Biochemist: The target is a bacterial Nif11 domain-containing protein: MEREAFERFRQRVLEDTALQKALRDTPDTATFLARAVALGAAQGCHFTAEDVQEALREARRAWRERWI

The starting nanobody, numbered sequentially along its chain, is: QVQLVETGGGLVQPGGSLRLSCAASGFSLIFLIVGWARQVPGKGLEWVSYIDQLREAFYQSSVKGRFTISRDNAKSTVYLQMNSLKPEDTAVYYCARDGGSYSGGSYYYGPDYWGQGTQVTVSS

A model of the two together, with the target as the first chain:
């Protein structure tokens, strides 16, 4: 349900250098996810760390299927 | 201007090692899957490895244990360390990104930009 909010945020990050820098400098996955959720909320894009992980799992599956 | 540039190919003997680099320009690797595919002579294109934003790496079974993919988001670069190379690894290696596009409530997965390729030749 929150997948579209995450995807909107992801698109904003692709074009926003400040968001990219804030997410690039994280030391681990847990910090990255927590920061993504917080920055997303500040952008009006409300999603959870679980939403991010599910989206990435789907992207990984699609990548594999596209090649094969 | 979006570009992916592969470097690091070359000629090596069986058992040797090479490190491929895929340098991205004109975009950020944040939230993107990046991976490697190869064009083996006489065969079609086959995937080799990919790595997601959470740094989870995946490998084709024939290279698992020998190849290692990694990413350095600060340098906008993805690496493929290839060890214990075999003649069947001879191919042109391409990197590709999967950023997808999100438009009109739809999200499209799959590679959307490719590099020019770098030749890897494993021969005695």

Structural biologist: All structures and binding effects here are model predictions, so experiments might show something different.

Biochemist: Is Y109S, in CDR3, predicted to compromise binding relative to the starting design?

Structural biologist: No, it's an improvement. The starting design has no reliable placement on the target, whereas this candidate settles with Ser109 against the target's helical Ala62 and Trp63. A small side chain may let the loop approach where tyrosine is too bulky. This becomes the running best.

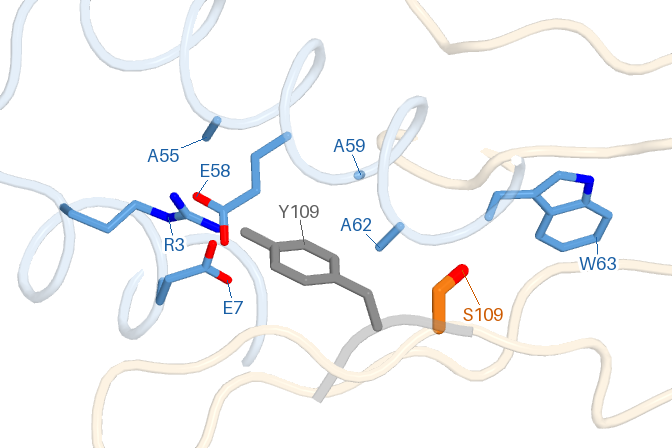
Y109S near target Ala62 and Trp63, with the old side chain gray, the new one orange and target residues blue. Each close-up shows one of several predicted models, with close polar atoms joined by dashes; some don't hold up in repeat predictions, and the text doesn't count them.

Biochemist: Is predicted binding better after L32Y in CDR1, or not?

Structural biologist: It's worse. Leu32 only grazes the target's Leu14, and with tyrosine the binder has no convincing placement. So light a contact doesn't explain the loss. The running best stands.

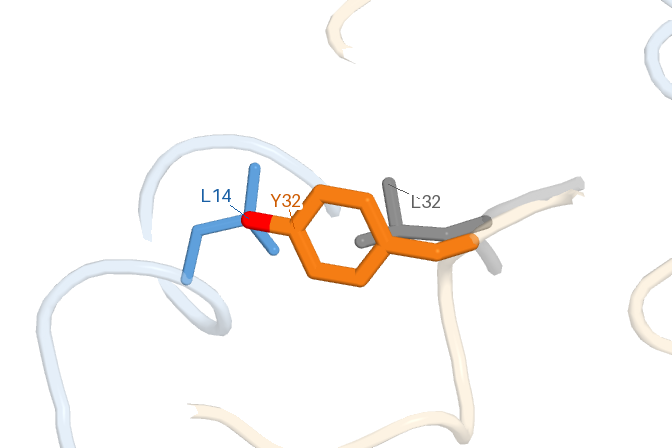
L32Y beside target Leu14.

Biochemist: Describe what G104S, in CDR3, does to predicted affinity.

Structural biologist: It falls. Gly104 has no lasting contact with the target, yet serine leaves the docking uncertain. This version of the loop may need glycine's flexibility, though the contacts can't tell us.

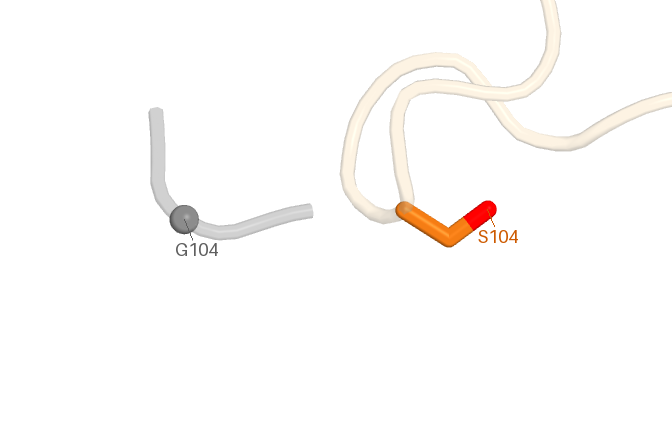
G104S overlaid on the earlier design's pose, with no target residue close enough to draw.

Biochemist: Does Y107H, also in CDR3, compromise modelled binding relative to the running best?

Structural biologist: Yes, it does. Tyr107 hydrogen-bonds to the target's Arg10 and rests against its Ala59. With histidine, no clear binding mode emerges. Perhaps the shorter ring can't reach both partners.

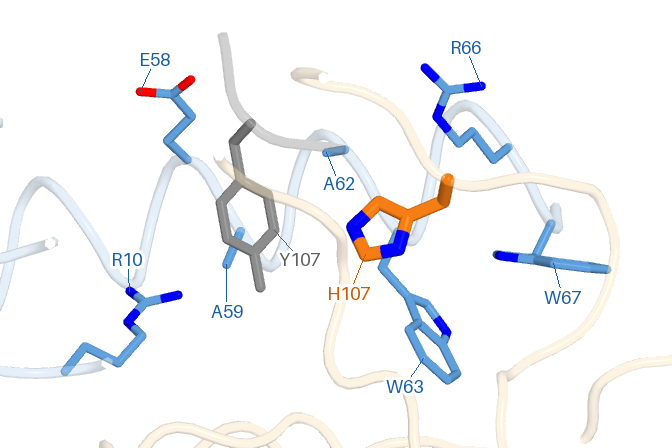
Y107H overlaid on the earlier design's pose, with target residues including Arg10 and Ala59.

Biochemist: Is binding expected to be better after P111F in the same loop, or not?

Structural biologist: No, worse. Pro111 lies against the target's Trp63 and Trp67. Phenylalanine might seem a natural partner for tryptophans, but the candidate loses its defined position, possibly because the larger ring doesn't fit.

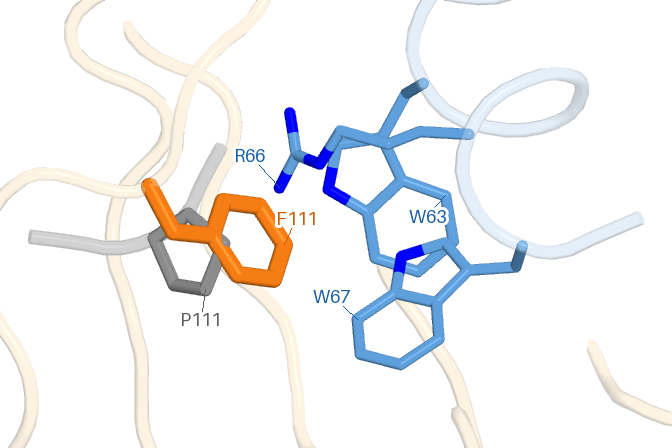
P111F with target Trp63, Arg66 and Trp67.

Biochemist: What happens to predicted affinity with F31Y in CDR1?

Structural biologist: It falls sharply. Phe31 sits in a largely hydrophobic pocket formed by the target's Phe6, Phe9, Arg10, Val13, Leu23 and Phe32. Tyrosine adds only a hydroxyl, yet no dependable complex remains. The likely cost is burying a polar group with neither room nor a hydrogen-bond partner.

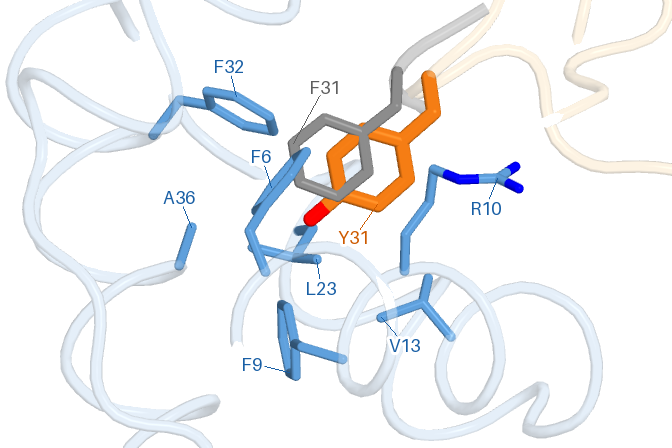
F31Y among target Phe6, Phe9, Arg10, Val13, Leu23 and Phe32.

Biochemist: Does D52W, in CDR2, compromise predicted binding?

Structural biologist: Yes. Asp52 forms a salt bridge with the target's Arg60, and with tryptophan the binder's position is unresolved. Trading a compact negative charge for a large neutral ring probably removes a useful anchor.

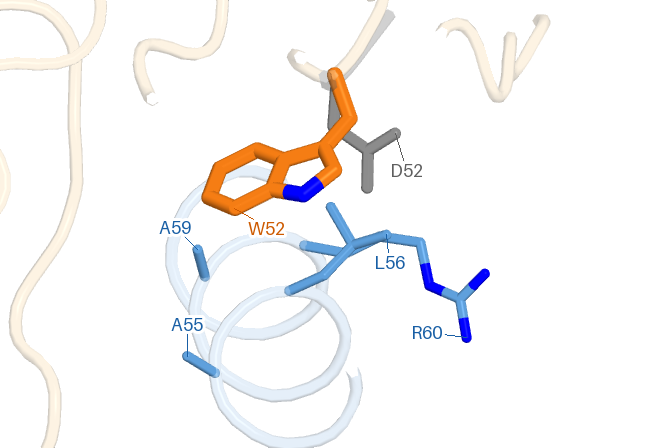
D52W with target Ala55, Leu56, Ala59 and Arg60.

Biochemist: Is computed binding better after Y107E, or not?

Structural biologist: It's worse. Glutamate could in principle pair with the target's Arg10, but this candidate finds no settled arrangement. Taken with the histidine result, that suggests tyrosine's combination of reach, aromatic surface and hydroxyl matters here.

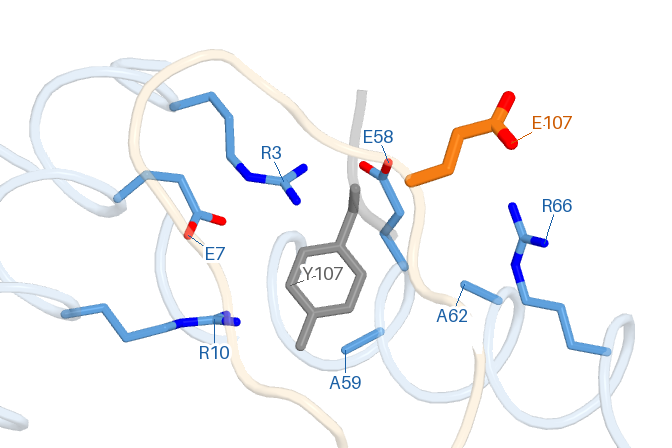
Y107E overlaid on the earlier design's pose, with target residues including Arg10, Glu58 and Ala59.

Biochemist: Describe the effect of F31L on predicted affinity.

Structural biologist: It drops, and the docking becomes doubtful. Leucine keeps the hydrophobic character, but presumably can't match a flat ring among the target's Phe6, Phe9 and Phe32.

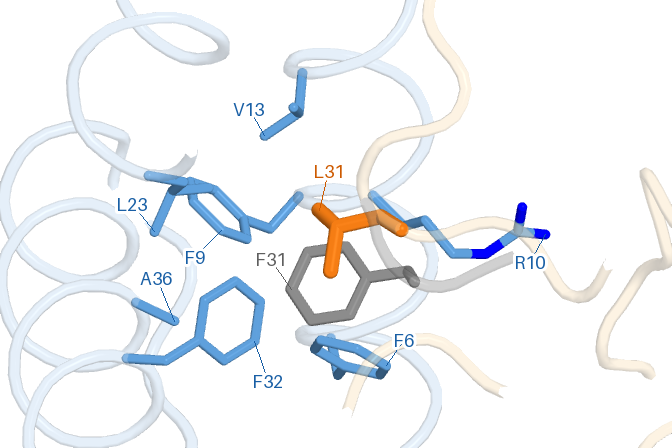
F31L with target residues including Phe6, Phe9 and Phe32.

Biochemist: Is F31V expected to compromise binding relative to the running best?

Structural biologist: Yes, it is. Valine is shorter still and would probably leave much of the pocket empty, and again there's no trustworthy placement. Phenylalanine outdoes tyrosine, leucine and valine, so the running best still carries only Y109S.

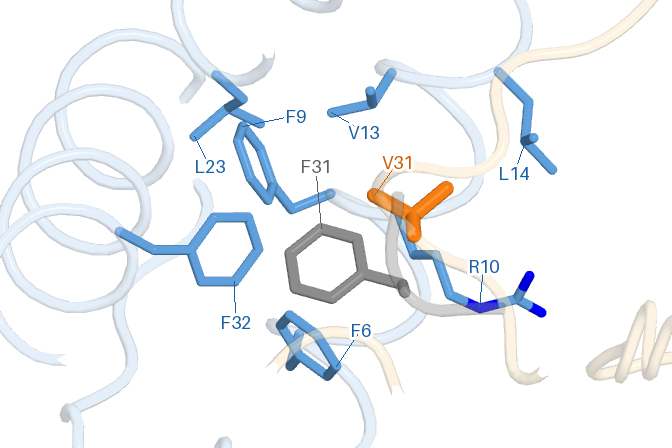
F31V with target residues including Phe6, Phe9, Val13 and Phe32.

Biochemist: Is predicted binding better after F27T in CDR1, or not?

Structural biologist: Better, yes. Neither residue at 27 touches the target consistently, and the binder's Phe31 loses contact with target Leu23, so the contacts don't explain the gain. An effect on the shape of CDR1 is possible. Thr27 is carried forward.

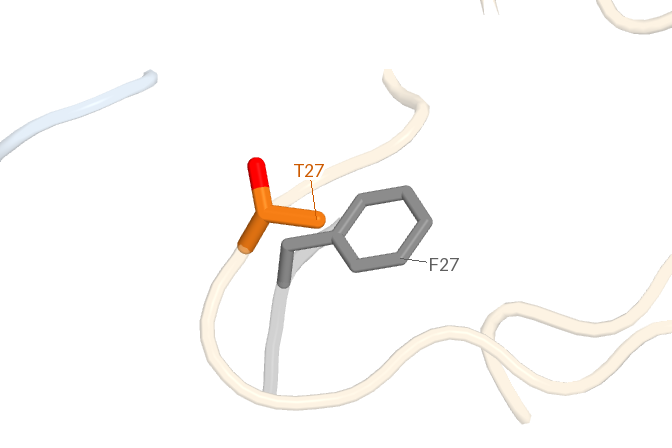
F27T, with no target residue close enough to draw.

Biochemist: How does predicted affinity respond to S28R, next door?

Structural biologist: It falls. Ser28 sits against the target's Gln20, whereas arginine merely brushes its Leu14. Elsewhere, binder Phe31, Tyr108 and Trp114 pick up target Leu23, Arg66 and Trp67 respectively, while binder Tyr50 loses Ile68. A long, charged side chain seems a poor match for the spot beside Gln20.

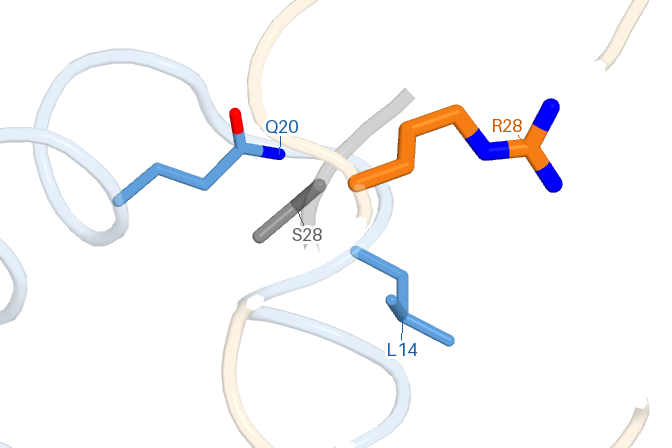
S28R with target Leu14 and Gln20.

Biochemist: Does P111E compromise modelled binding relative to the running best?

Structural biologist: No, it's an improvement, and it stays. Glutamate gives up proline's contacts with target Trp63 and Trp67 without finding a stable partner, and the binder shifts. Its Phe31 regains target Leu23, its framework Ala37 meets Trp67, and its Tyr50 meets Arg64. Meanwhile binder Ile33, Gln53 and Leu54 part from target Ala59, Phe32 and Leu33 respectively. Removing proline can't be the whole story, since phenylalanine does that too. A water-loving side chain may favor the new seating.

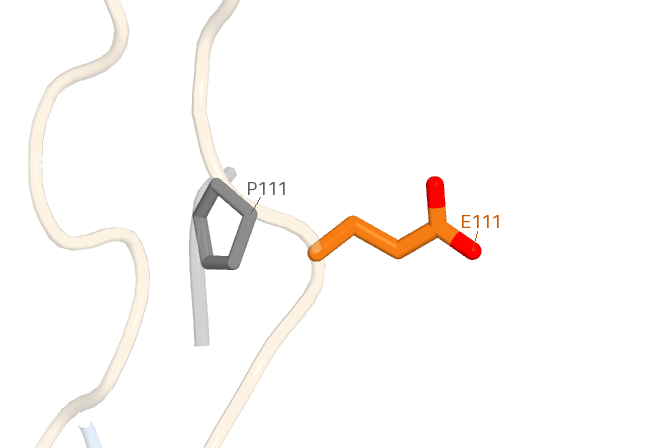
P111E with the old binder overlaid on the new pose and no target residue close enough to draw.

Biochemist: Is predicted binding better after G104S, G105S, Y107P and Y108G together in CDR3, or not?

Structural biologist: It's far worse. Gly104's light touch on target Glu4 goes, as does Gly105's backbone hydrogen bond to Arg3. Tyr107, which now has a backbone hydrogen bond to target Glu58 and lies along Glu58, Ala59 and Ala62, gives way to a proline that keeps none of this. Position 108 has no regular partner either way. Binder Tyr50 trades target Trp67 and Ile68 for Arg60, and binder Gln53 loses its hydrogen bond to the Leu56 backbone. Proline, lacking both an aromatic ring and a backbone NH, is a plausible culprit, but these changes can't be separated.

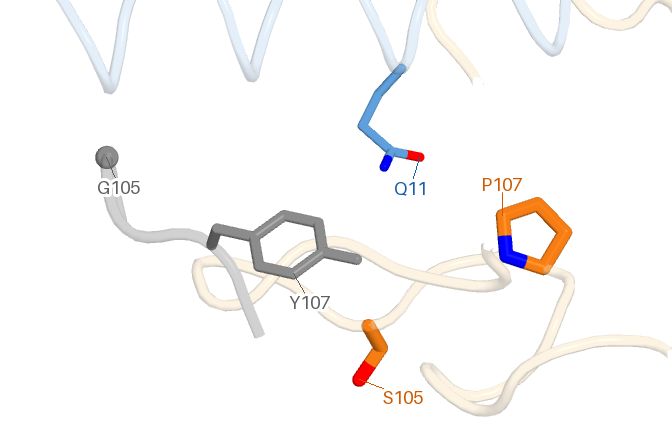
Y107P and G105S with target Gln11, the old binder overlaid on the new pose.

Biochemist: Describe what I33L, in CDR1, does to predicted affinity.

Structural biologist: It falls steeply. Ile33 nestles against the target's Arg60 and Trp63, and leucine keeps both and adds Ala59. Binder Tyr50 and Phe58 also gain target Arg60, and Gln53 gains target Phe32. However, binder Ala37 and Tyr50 lose Trp67, and Tyr50 loses Ile68. Moving the side chain's branch point may tip the binder away from the target's hydrophobic C-terminal end.

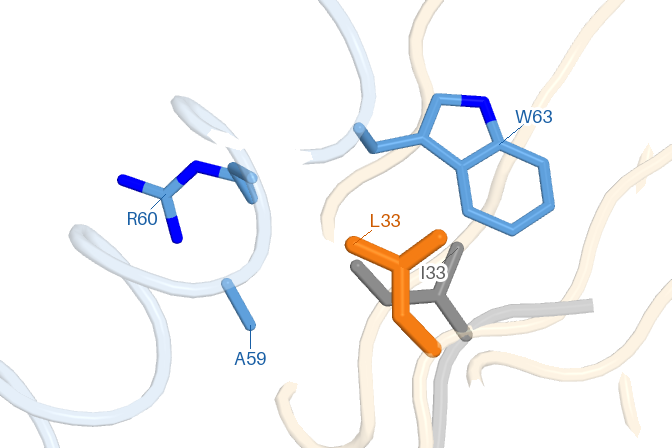
I33L with target Ala59, Arg60 and Trp63.

Biochemist: Do L32Y, F58Y, S103Y and G104S together compromise predicted binding?

Structural biologist: No, they're a large improvement, and all join the running best. In CDR1, Tyr32 rests against target Arg10 and Leu14, which leucine only skims. In CDR3, Tyr103 reaches target Glu7, where serine has no consistent partner. Position 58 in CDR2 still makes no lasting contact, and 104 still grazes target Glu4. Binder Phe31 and Gly100 gain backbone hydrogen bonds to Arg10, and Ile33 regains target Ala59, although Phe31 loses Val13 and Gly105 loses its bond to Arg3.

The broad tyrosine rings may help the loops close around that helix, but no single change can take the credit. L32Y and G104S each do worse alone in an earlier design, so their effects appear to depend on context.

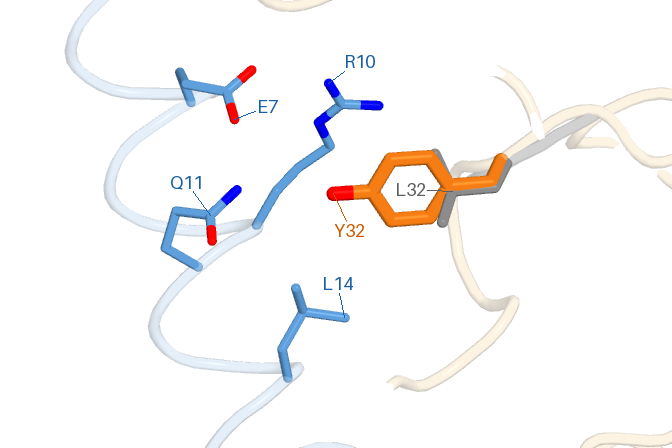
L32Y with target Glu7, Arg10, Gln11 and Leu14.

Biochemist: Is computed binding better after G35V in CDR1 plus Y102Q, G105L and S109W in CDR3, or not?

Structural biologist: Much worse, and the complex is no longer well defined. Tyr102 spans the target's Arg3, Phe6, Glu7, Arg10 and Ala55, with hydrogen bonds to Glu7 and the Ala55 backbone, and glutamine is unlikely to cover that surface. Ser109 now hydrogen-bonds to target Arg66, Gly35 skims target Trp63 and Trp67, and Gly105 skims Arg3 and Glu4. Larger residues could crowd any of those sites, so the blame can't be assigned.

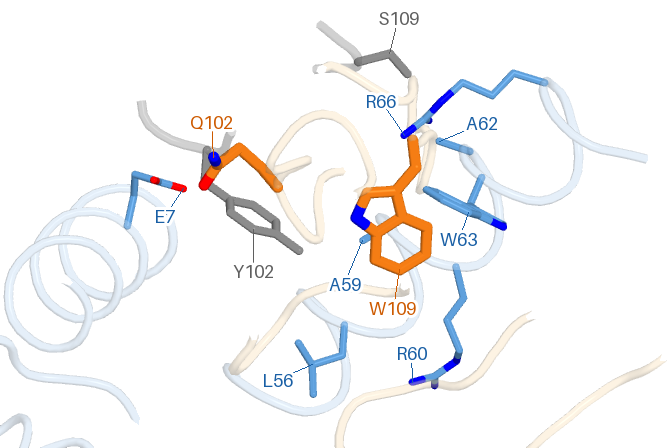
Y102Q and S109W overlaid on the earlier design's pose, with target residues including Glu7, Trp63 and Arg66.

Biochemist: What does S28H do to predicted affinity?

Structural biologist: It lowers it. Histidine keeps serine's contact with target Gln20 and adds Val13 and Leu14, but binder Tyr102 loses its packing against Glu7. As with arginine, extra bulk here may disturb the fit elsewhere. Ser28 stays.

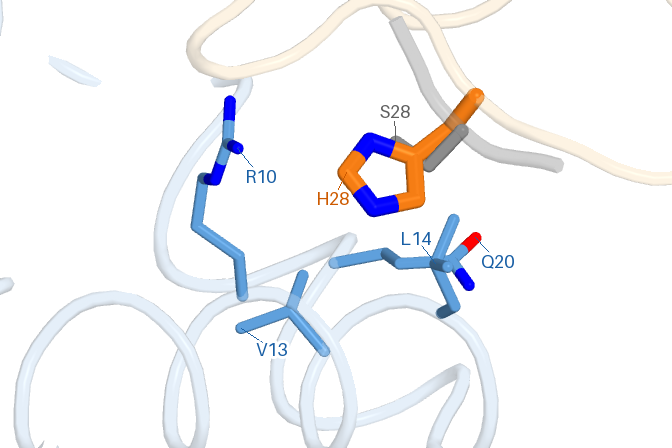
S28H with target Arg10, Val13, Leu14 and Gln20.

Biochemist: Which design is best overall?

Structural biologist: The one carrying F27T, L32Y, F58Y, S103Y, G104S, Y109S and P111E. It has a confidently modelled interface and is predicted to bind far better than the start. Its sequence is: QVQLVETGGGLVQPGGSLRLSCAASGTSLIFYIVGWARQVPGKGLEWVSYIDQLREAYYQSSVKGRFTISRDNAKSTVYLQMNSLKPEDTAVYYCARDGGSYYSGSYYSGEDYWGQGTQVTVSS

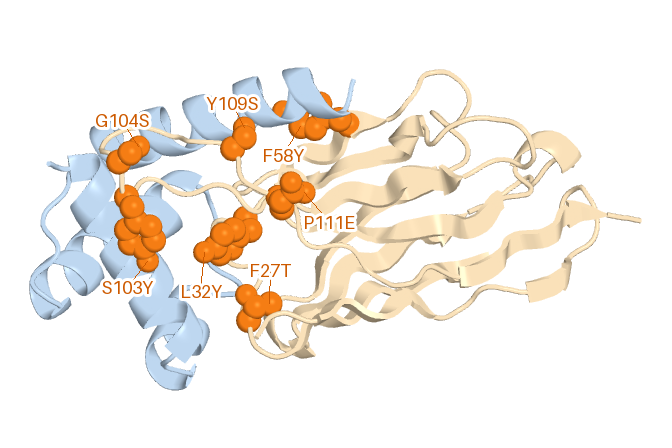
The whole final complex, with the target pale blue, the binder pale orange and side chains that differ from the start as orange spheres.

Biochemist: So what does this target want from a binder?

Structural biologist: The predictions favor aromatic residues around its N-terminal helix: phenylalanine at binder position 31 in the hydrophobic pocket, and tyrosines at 32, 102 and 103 around target Glu7 and Arg10. Along the C-terminal helix, they favor binder Ile33 against Arg60 and Trp63, and Tyr107 against Glu58, Ala59 and Ala62. The binder's Ala37, Trp47, Ala96 and Trp114 give target Trp67 a nonpolar surround, while its Ile30 and Leu54 cover target Phe32.

Acidic and small polar side chains suit that C-terminal helix's arginines. Binder Asp52 pairs with Arg60, Asp98 and Asp112 pair with Arg66, and Ser109 adds a hydrogen bond to Arg66. Serine is preferred at 28, and Thr27 and Glu111 seem to help indirectly.

The predictions argue against adding a hydroxyl or losing the ring at 31, swapping isoleucine for leucine at 33, giving up Asp52 or Tyr107, and placing bulky side chains at 28 or 109 or phenylalanine at 111.